Side-chain requirements for a nanobody against a hydrogenase maturation protease

The site on this hydrogenase maturation protease from Pseudomonadota mixes small hydrophobic side chains with acidic ones across helices, strands and loops. A binder must cover the nonpolar surface while leaving the carboxylates either solvated or paired with polar partners.

Target sequence: MDTAIICVGNALIPGDDLGHRVYEFLAGQAIPGGVVVIDGGLKGIDLLPLVEGRKRVVFVDAVAGFGPPGEVVILDRETAASGAGPYDHGAGLPYLLRLLPFVCETPVPECLVVGAEGPAHPSVVRATATASLEVAIHGCS

Starting nanobody (VHH) sequence: QLQLVESGGGLVQAGGSMRLSCAASRNVRGYIMGWHRQAPGKQRELVAKIFLKSTDYADSVKGRFTISRDNTKNTVYLQMNSLKVEDTAVYYCAAQALADKETYWGQGTQVTVSS

This is the structural model for those sequences.
Amino acid sequence: MDTAIICVGNALIPGDDLGHRVYEFLAGQAIPGGVVVIDGGLKGIDLLPLVEGRKRVVFVDAVAGFGPPGEVVILDRETAASGAGPYDHGAGLPYLLRLLPFVCETPVPECLVVGAEGPAHPSVVRATATASLEVAIHGCS
Amino acid sequence: QLQLVESGGGLVQAGGSMRLSCAASRNVRGYIMGWHRQAPGKQRELVAKIFLKSTDYADSVKGRFTISRDNTKNTVYLQMNSLKVEDTAVYYCAAQALADKETYWGQGTQVTVSS
Repeated sequence: MDTAIICVGNALIPGDDLGHRVYEFLAGQAIPGGVVVIDGGLKGIDLLPLVEGRKRVVFVDAVAGFGPPGEVVILDRETAASGAGPYDHGAGLPYLLRLLPFVCETPVPECLVVGAEGPAHPSVVRATATASLEVAIHGCS
Repeated sequence: QLQLVESGGGLVQAGGSMRLSCAASRNVRGYIMGWHRQAPGKQRELVAKIFLKSTDYADSVKGRFTISRDNTKNTVYLQMNSLKVEDTAVYYCAAQALADKETYWGQGTQVTVSS
């Protein structure tokens, strides 16, 4: 599959469970052909095999500092790599994104991060999932 | 808080062209961006909207107006061609959040089309 939606974060921490909640929501949806939805959990750098060889990867994660709580934001790789997540664990998504140009053995895929700050209320989960599908299908350039 | 600032309005002859710009104070990729207009004595109406690569237009402007965006500048544009006197209005930029449906509005820019 040329495109992956990789949901990340700690399902046990409120405010860091957006990716998991979106994964669960998308698991109940019809997914367009050419797109795979992956529960990335807390894998960090171990996500690399799931990223390599793809044309586009959409990461779904809780984010902070890019908009008001509850409002979905869509970040390119460079913007997302420059930040820290709301629950920075040192080996999280920004760290992986900074490393990709140096460790990825294939051309680095187009990488986008879709997320929101704050509690993963059902309306935020649904909006984030919808935006993630749109970005997966169409890109964000 | 999201601030939107319109520019590019003014006076133009019928048949002419004009480009409006809407500069956002932060990243607006996750918002439904749109242009609305309000003619004197009329209700504000949607002119065009864009979310990612998906666009939609009012019937009265299809084929003449084009909405676009430059994400590196956090800016949304409305290219207006083949302008008619009935296009005269104050044009407002809007950003609508997906989750809570909050809508942010700009101050408006006047477009006047003279015959």

All complexes here are computer models, and the outcomes are predicted from them rather than measured. Numbering runs sequentially along each chain and follows no antibody scheme. Each design mutates the best nanobody so far, called the incumbent, and is compared with it.

Tyr31Val changes a CDR1 residue that lies against target Glu71 and hydrogen bonds to it. Predicted affinity falls sharply, and the starting design remains the incumbent. The variant cannot be placed reliably on the target. Valine has neither the reach nor the hydroxyl of tyrosine, so it probably cannot engage the carboxylate.

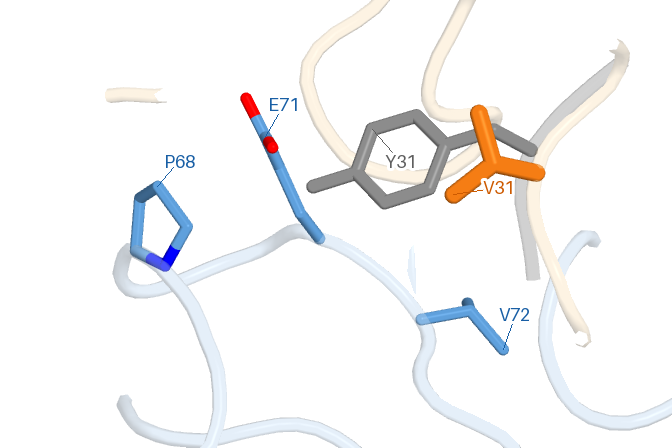
Tyr31Val is laid onto the incumbent's pose, with the old side chain in gray, the new one in orange, and target Pro68, Glu71 and Val72 in blue. Here and below, any dashes link polar atoms that lie close in one sampled model; only those that persist from model to model count as bonds in the text.

Ala99Tyr enlarges a CDR3 residue whose methyl group rests on target Val124. The design is far inferior by the score and is dropped. No dependable binding geometry emerges, plausibly because a space suited to alanine cannot hold an aromatic ring.

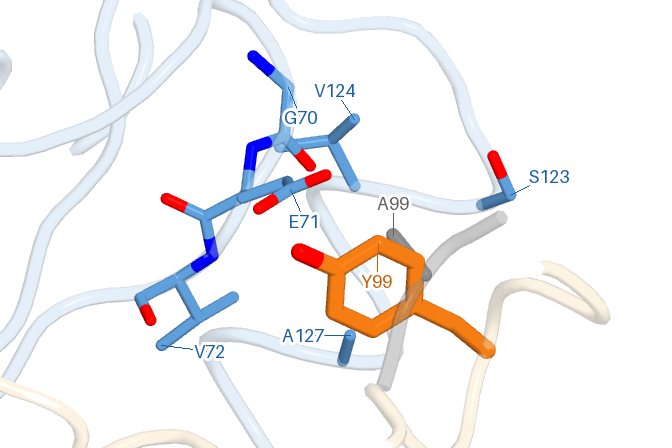
Ala99Tyr is overlaid on the incumbent's pose near target Glu71, Ser123, Val124 and Ala127.

Tyr31Pro puts proline in place of the binder tyrosine that contacts target Glu71. It is predicted to impair binding severely, and Tyr31 stays. The modelled complex is uncertain. Proline may distort CDR1, but the simpler inference, which also covers valine, is that both remove the ring and hydroxyl that meet Glu71.

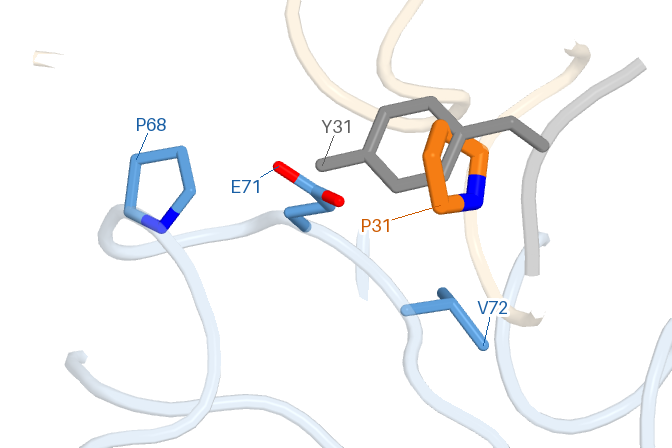
Tyr31Pro is shown with target Pro68, Glu71 and Val72.

Leu98Ile alters a CDR3 side chain that only grazes target Val72, Ala127 and Ala131. The mutation is expected to reduce affinity greatly and is not kept. The nanobody's position becomes poorly defined, which such light contacts do not readily explain. Isoleucine branches closer to the backbone than leucine and may change the shape of the loop.

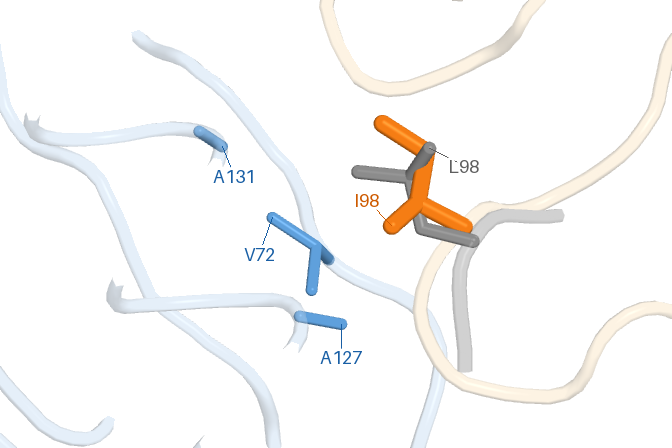
Leu98Ile is superimposed on the incumbent's pose beside target Val72, Ala127 and Ala131.

Lys53Ser shortens a CDR2 residue that leans on target His138 and hydrogen bonds to its backbone. Predicted affinity is essentially unchanged, so the incumbent stands. Ser53 loses the hydrogen bond and retains only a glancing contact with His138. The lysine's interactions appear to add little net benefit, perhaps because ordering and desolvating a flexible, charged chain offsets them.

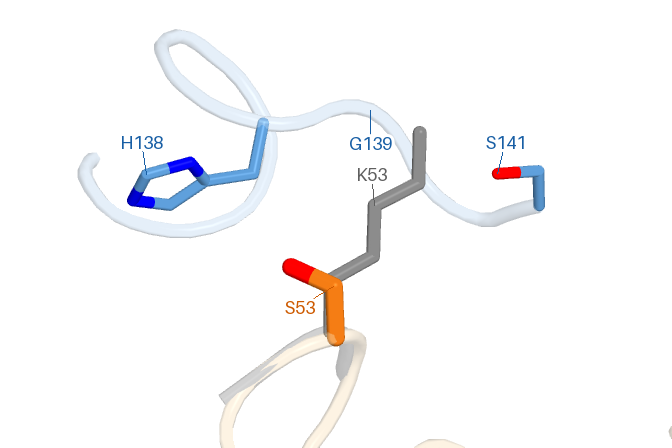
Lys53Ser is shown with target His138, Gly139 and Ser141.

Leu52Val trims a CDR2 side chain that sits against target Glu134 and Val135 on a helix. Predicted affinity rises sharply, and this design becomes the incumbent. Val52 keeps both contacts, while binder Ser54 gains a hydrogen bond to target Glu134 and binder Leu98 settles onto target Ala127. The shorter side chain probably lets the nanobody seat more closely along the helix, benefiting CDR2 and CDR3 together.

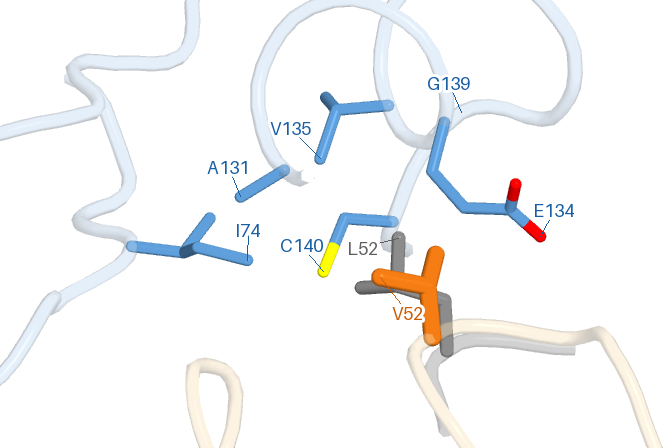
Leu52Val is shown among target Ile74, Ala131, Glu134, Val135 and Cys140.

Leu98Ile is now made in the Val52 background, where the leucine is in steady contact with target Ala127. The design is far inferior by the score, and leucine is retained. No reliable complex results. Because the two isomers share size and hydrophobicity, the loss in both backgrounds points to a requirement for leucine's shape or backbone preference.

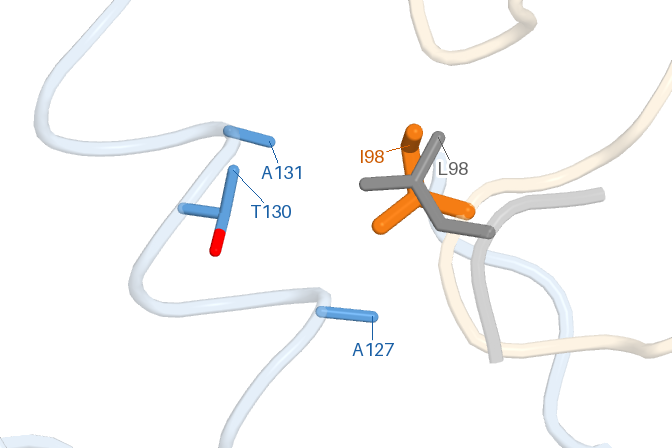
Leu98Ile is laid onto the pose of the Val52 design, with target Ala127, Thr130 and Ala131.

Gly30Ser adds a side chain where CDR1 lightly brushes target Val72 and Ile74. The mutation is predicted to impair binding strongly and is discarded. The variant has no well-defined placement. Glycine may be needed because room is scarce, or because the loop uses backbone angles that other residues disfavor.

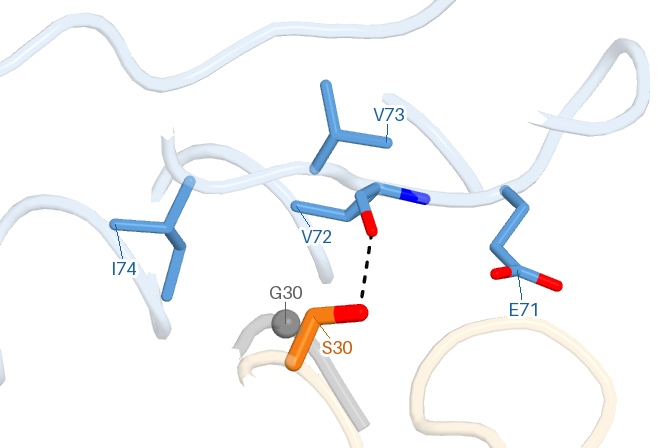
Gly30Ser is shown with target Glu71, Val72, Val73 and Ile74.

Tyr104Thr replaces a CDR3 tyrosine that, like binder Tyr31, presses against target Glu71 and hydrogen bonds to it. Predicted affinity falls steeply, leaving the incumbent in place. Thr104 makes no lasting contact with the target, and binder Ala97 also loses its contact with Glu71. Threonine has a hydroxyl but is probably too short to deliver it, and the ring may also support the neighboring part of CDR3.

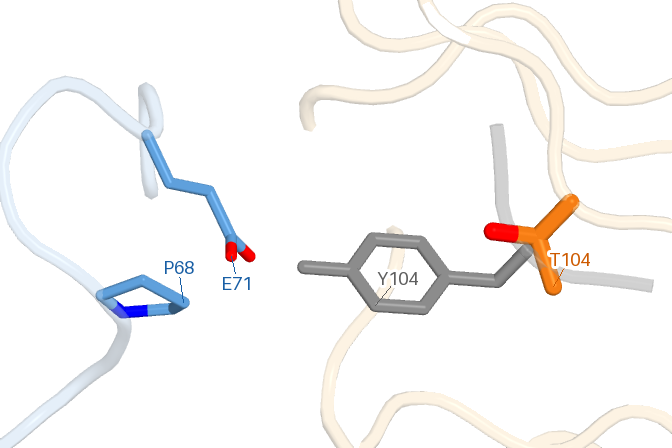
Tyr104Thr is shown with target Pro68 and Glu71.

Asp100Gly removes a CDR3 carboxylate that has no stable target contact in the incumbent, although it lies near target Glu71 in the starting design. The mutation is expected to enhance affinity, and Leu52Val + Asp100Gly becomes the incumbent. Gly100 makes no persistent contact either, so direct interactions do not explain the gain. Taking a negative charge away from an acidic surface may relieve longer-range repulsion.

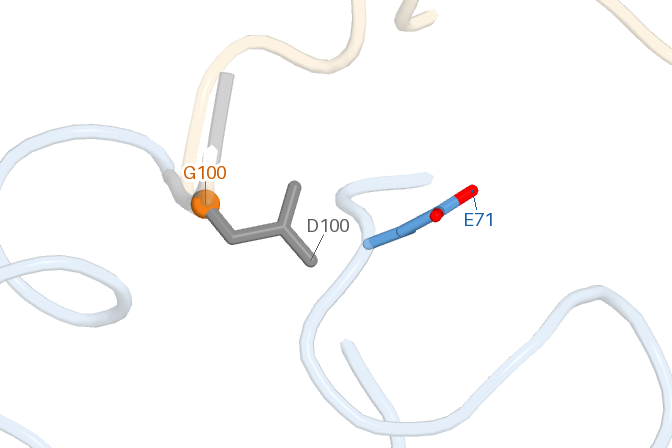
Asp100Gly is shown with target Glu71.

Gly30Ile places a branched hydrophobic group at the CDR1 position that skims target Val72 and Ile74. By the score, the design is far inferior, and Gly30 stays. Its bound arrangement is uncertain. Since both a small polar residue and a larger nonpolar one fare badly, the constraint is more likely space or backbone conformation than polarity.

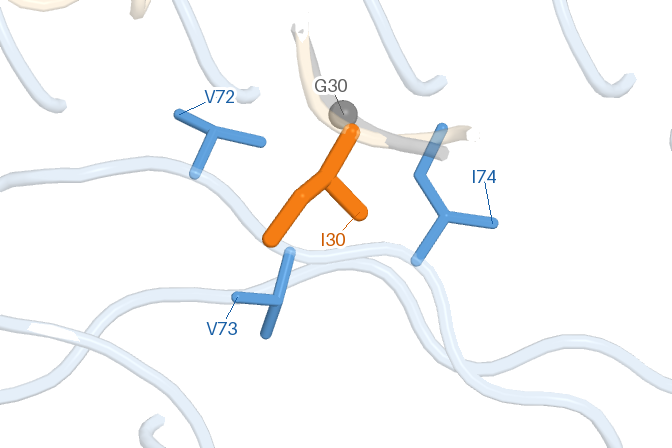
Gly30Ile is overlaid on the incumbent's pose beside target Val72, Val73 and Ile74.

Arg29Met changes a CDR1 residue that forms a salt bridge with target Asp76 and lies across target Ile74 and Cys140. Predicted affinity holds about level, and the incumbent keeps its arginine. Met29 preserves the Ile74 and Cys140 contacts without the salt bridge, while binder Lys53 gains a contact with target Ser141. Much of the arginine's value may therefore lie in its flexible aliphatic stem, which methionine mimics, although the added contact could also compensate.

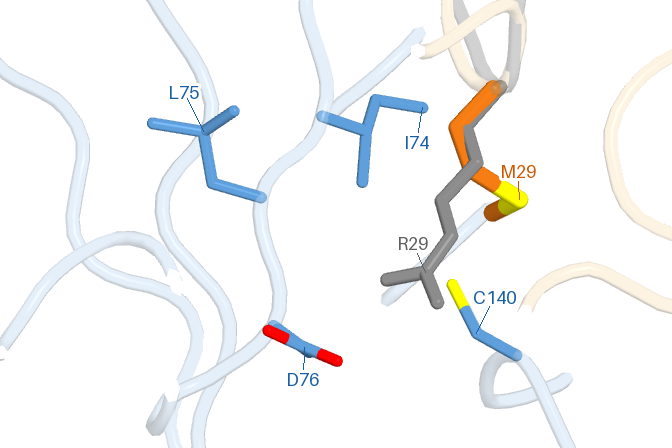
Arg29Met is shown with target Ile74, Leu75, Asp76 and Cys140.

Ser54Ile replaces the CDR2 serine that hydrogen bonds to target Glu134. The mutation is expected to reduce affinity and is not carried forward. Ile54 touches Glu134 without the hydrogen bond, and binder Val52 loses its contact with target Val135. A nonpolar group is a poor partner for a carboxylate, and its bulk probably disturbs the fit of CDR2 on the helix.

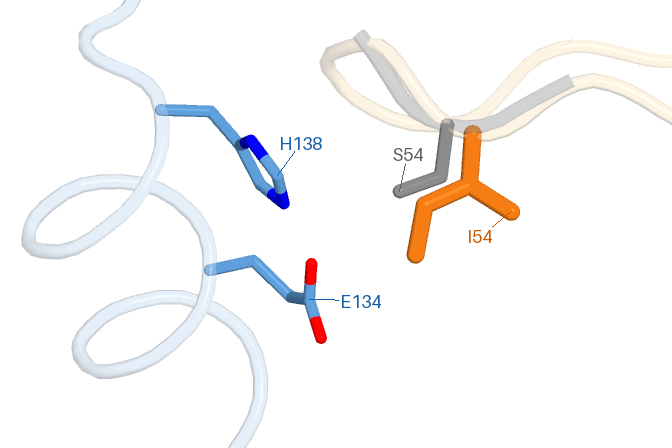
Ser54Ile is shown with target Glu134 and His138.

Arg29Tyr substitutes an aromatic ring for the binder arginine that contacts target Ile74, Asp76 and Cys140. Predicted affinity falls, so Arg29 remains. Tyr29 still meets Ile74 but loses both the salt bridge and the Cys140 contact. Methionine gives up the salt bridge at no evident cost, which suggests that the trouble is the rigid ring's inability to fit against Ile74 and Cys140 together.

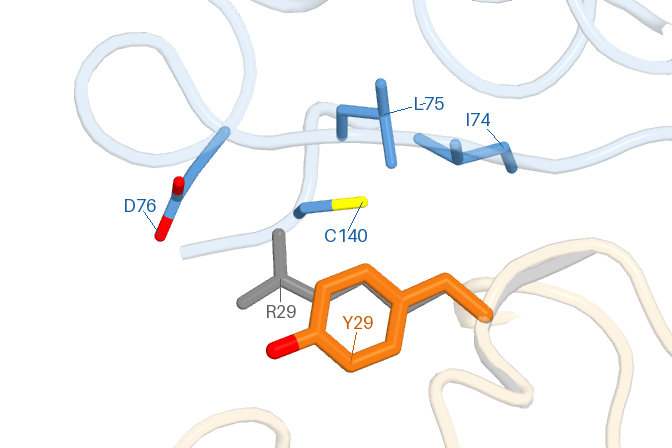
Arg29Tyr is shown with target Ile74, Leu75, Asp76 and Cys140.

Gly100Ser adds a small, neutral side chain at a CDR3 position with no sustained target contact. The mutation is predicted to improve binding, and the design becomes the incumbent. Ser100 also has no steady partner, and the one new feature, binder Glu102 approaching target Glu71, should be repulsive. The contacts thus leave the gain unexplained. Serine may restrain the loop more than glycine does without restoring aspartate's charge.

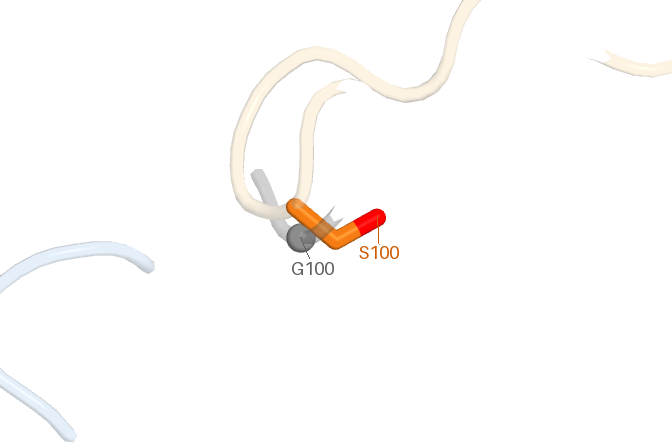
Gly100Ser is shown with no target residue close enough to be drawn.

The best design overall is Leu52Val + Asp100Ser, written relative to the starting sequence. It is far superior to the start by the score, and its interface is modelled with confidence.

Final nanobody sequence: QLQLVESGGGLVQAGGSMRLSCAASRNVRGYIMGWHRQAPGKQRELVAKIFVKSTDYADSVKGRFTISRDNTKNTVYLQMNSLKVEDTAVYYCAAQALASKETYWGQGTQVTVSS

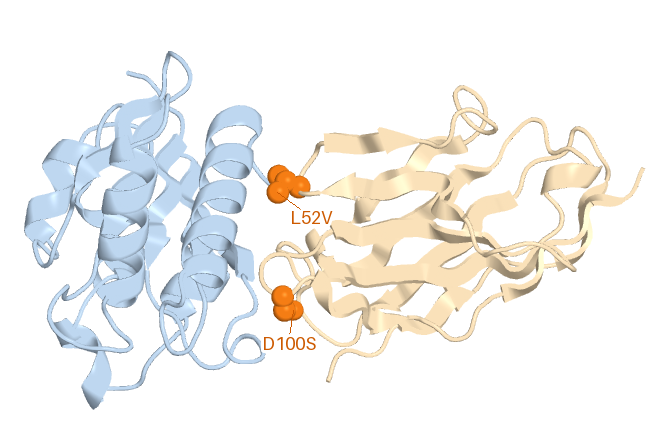
The final complex is shown with the target in pale blue, the nanobody in pale orange, and the side chains from Leu52Val + Asp100Ser as orange spheres.

The predictions favor a binder that meets the target's glutamates with hydroxyl groups of suitable reach: tyrosines at binder positions 31 and 104 for Glu71, and serine at 54 for Glu134. Along the target helix they favor closely fitted aliphatic residues, with binder Val52 against Glu134 and Val135, Leu98 against Ala127 and Thr130, and Ala99 against Val124. Near target Ile74, the preferred pairing is glycine at binder position 30 and a long, flexible arginine or methionine at 29 that also reaches target Cys140. Binder position 53 accepts lysine or serine, and position 100 does best with a small neutral residue, serine ahead of glycine.

On the same predictions, the binder changes to avoid are removing either tyrosine, adding a side chain at 30, putting isoleucine at 98 or an aromatic ring at 29, adding bulk at 52, 54 or 99, and placing aspartate at 100.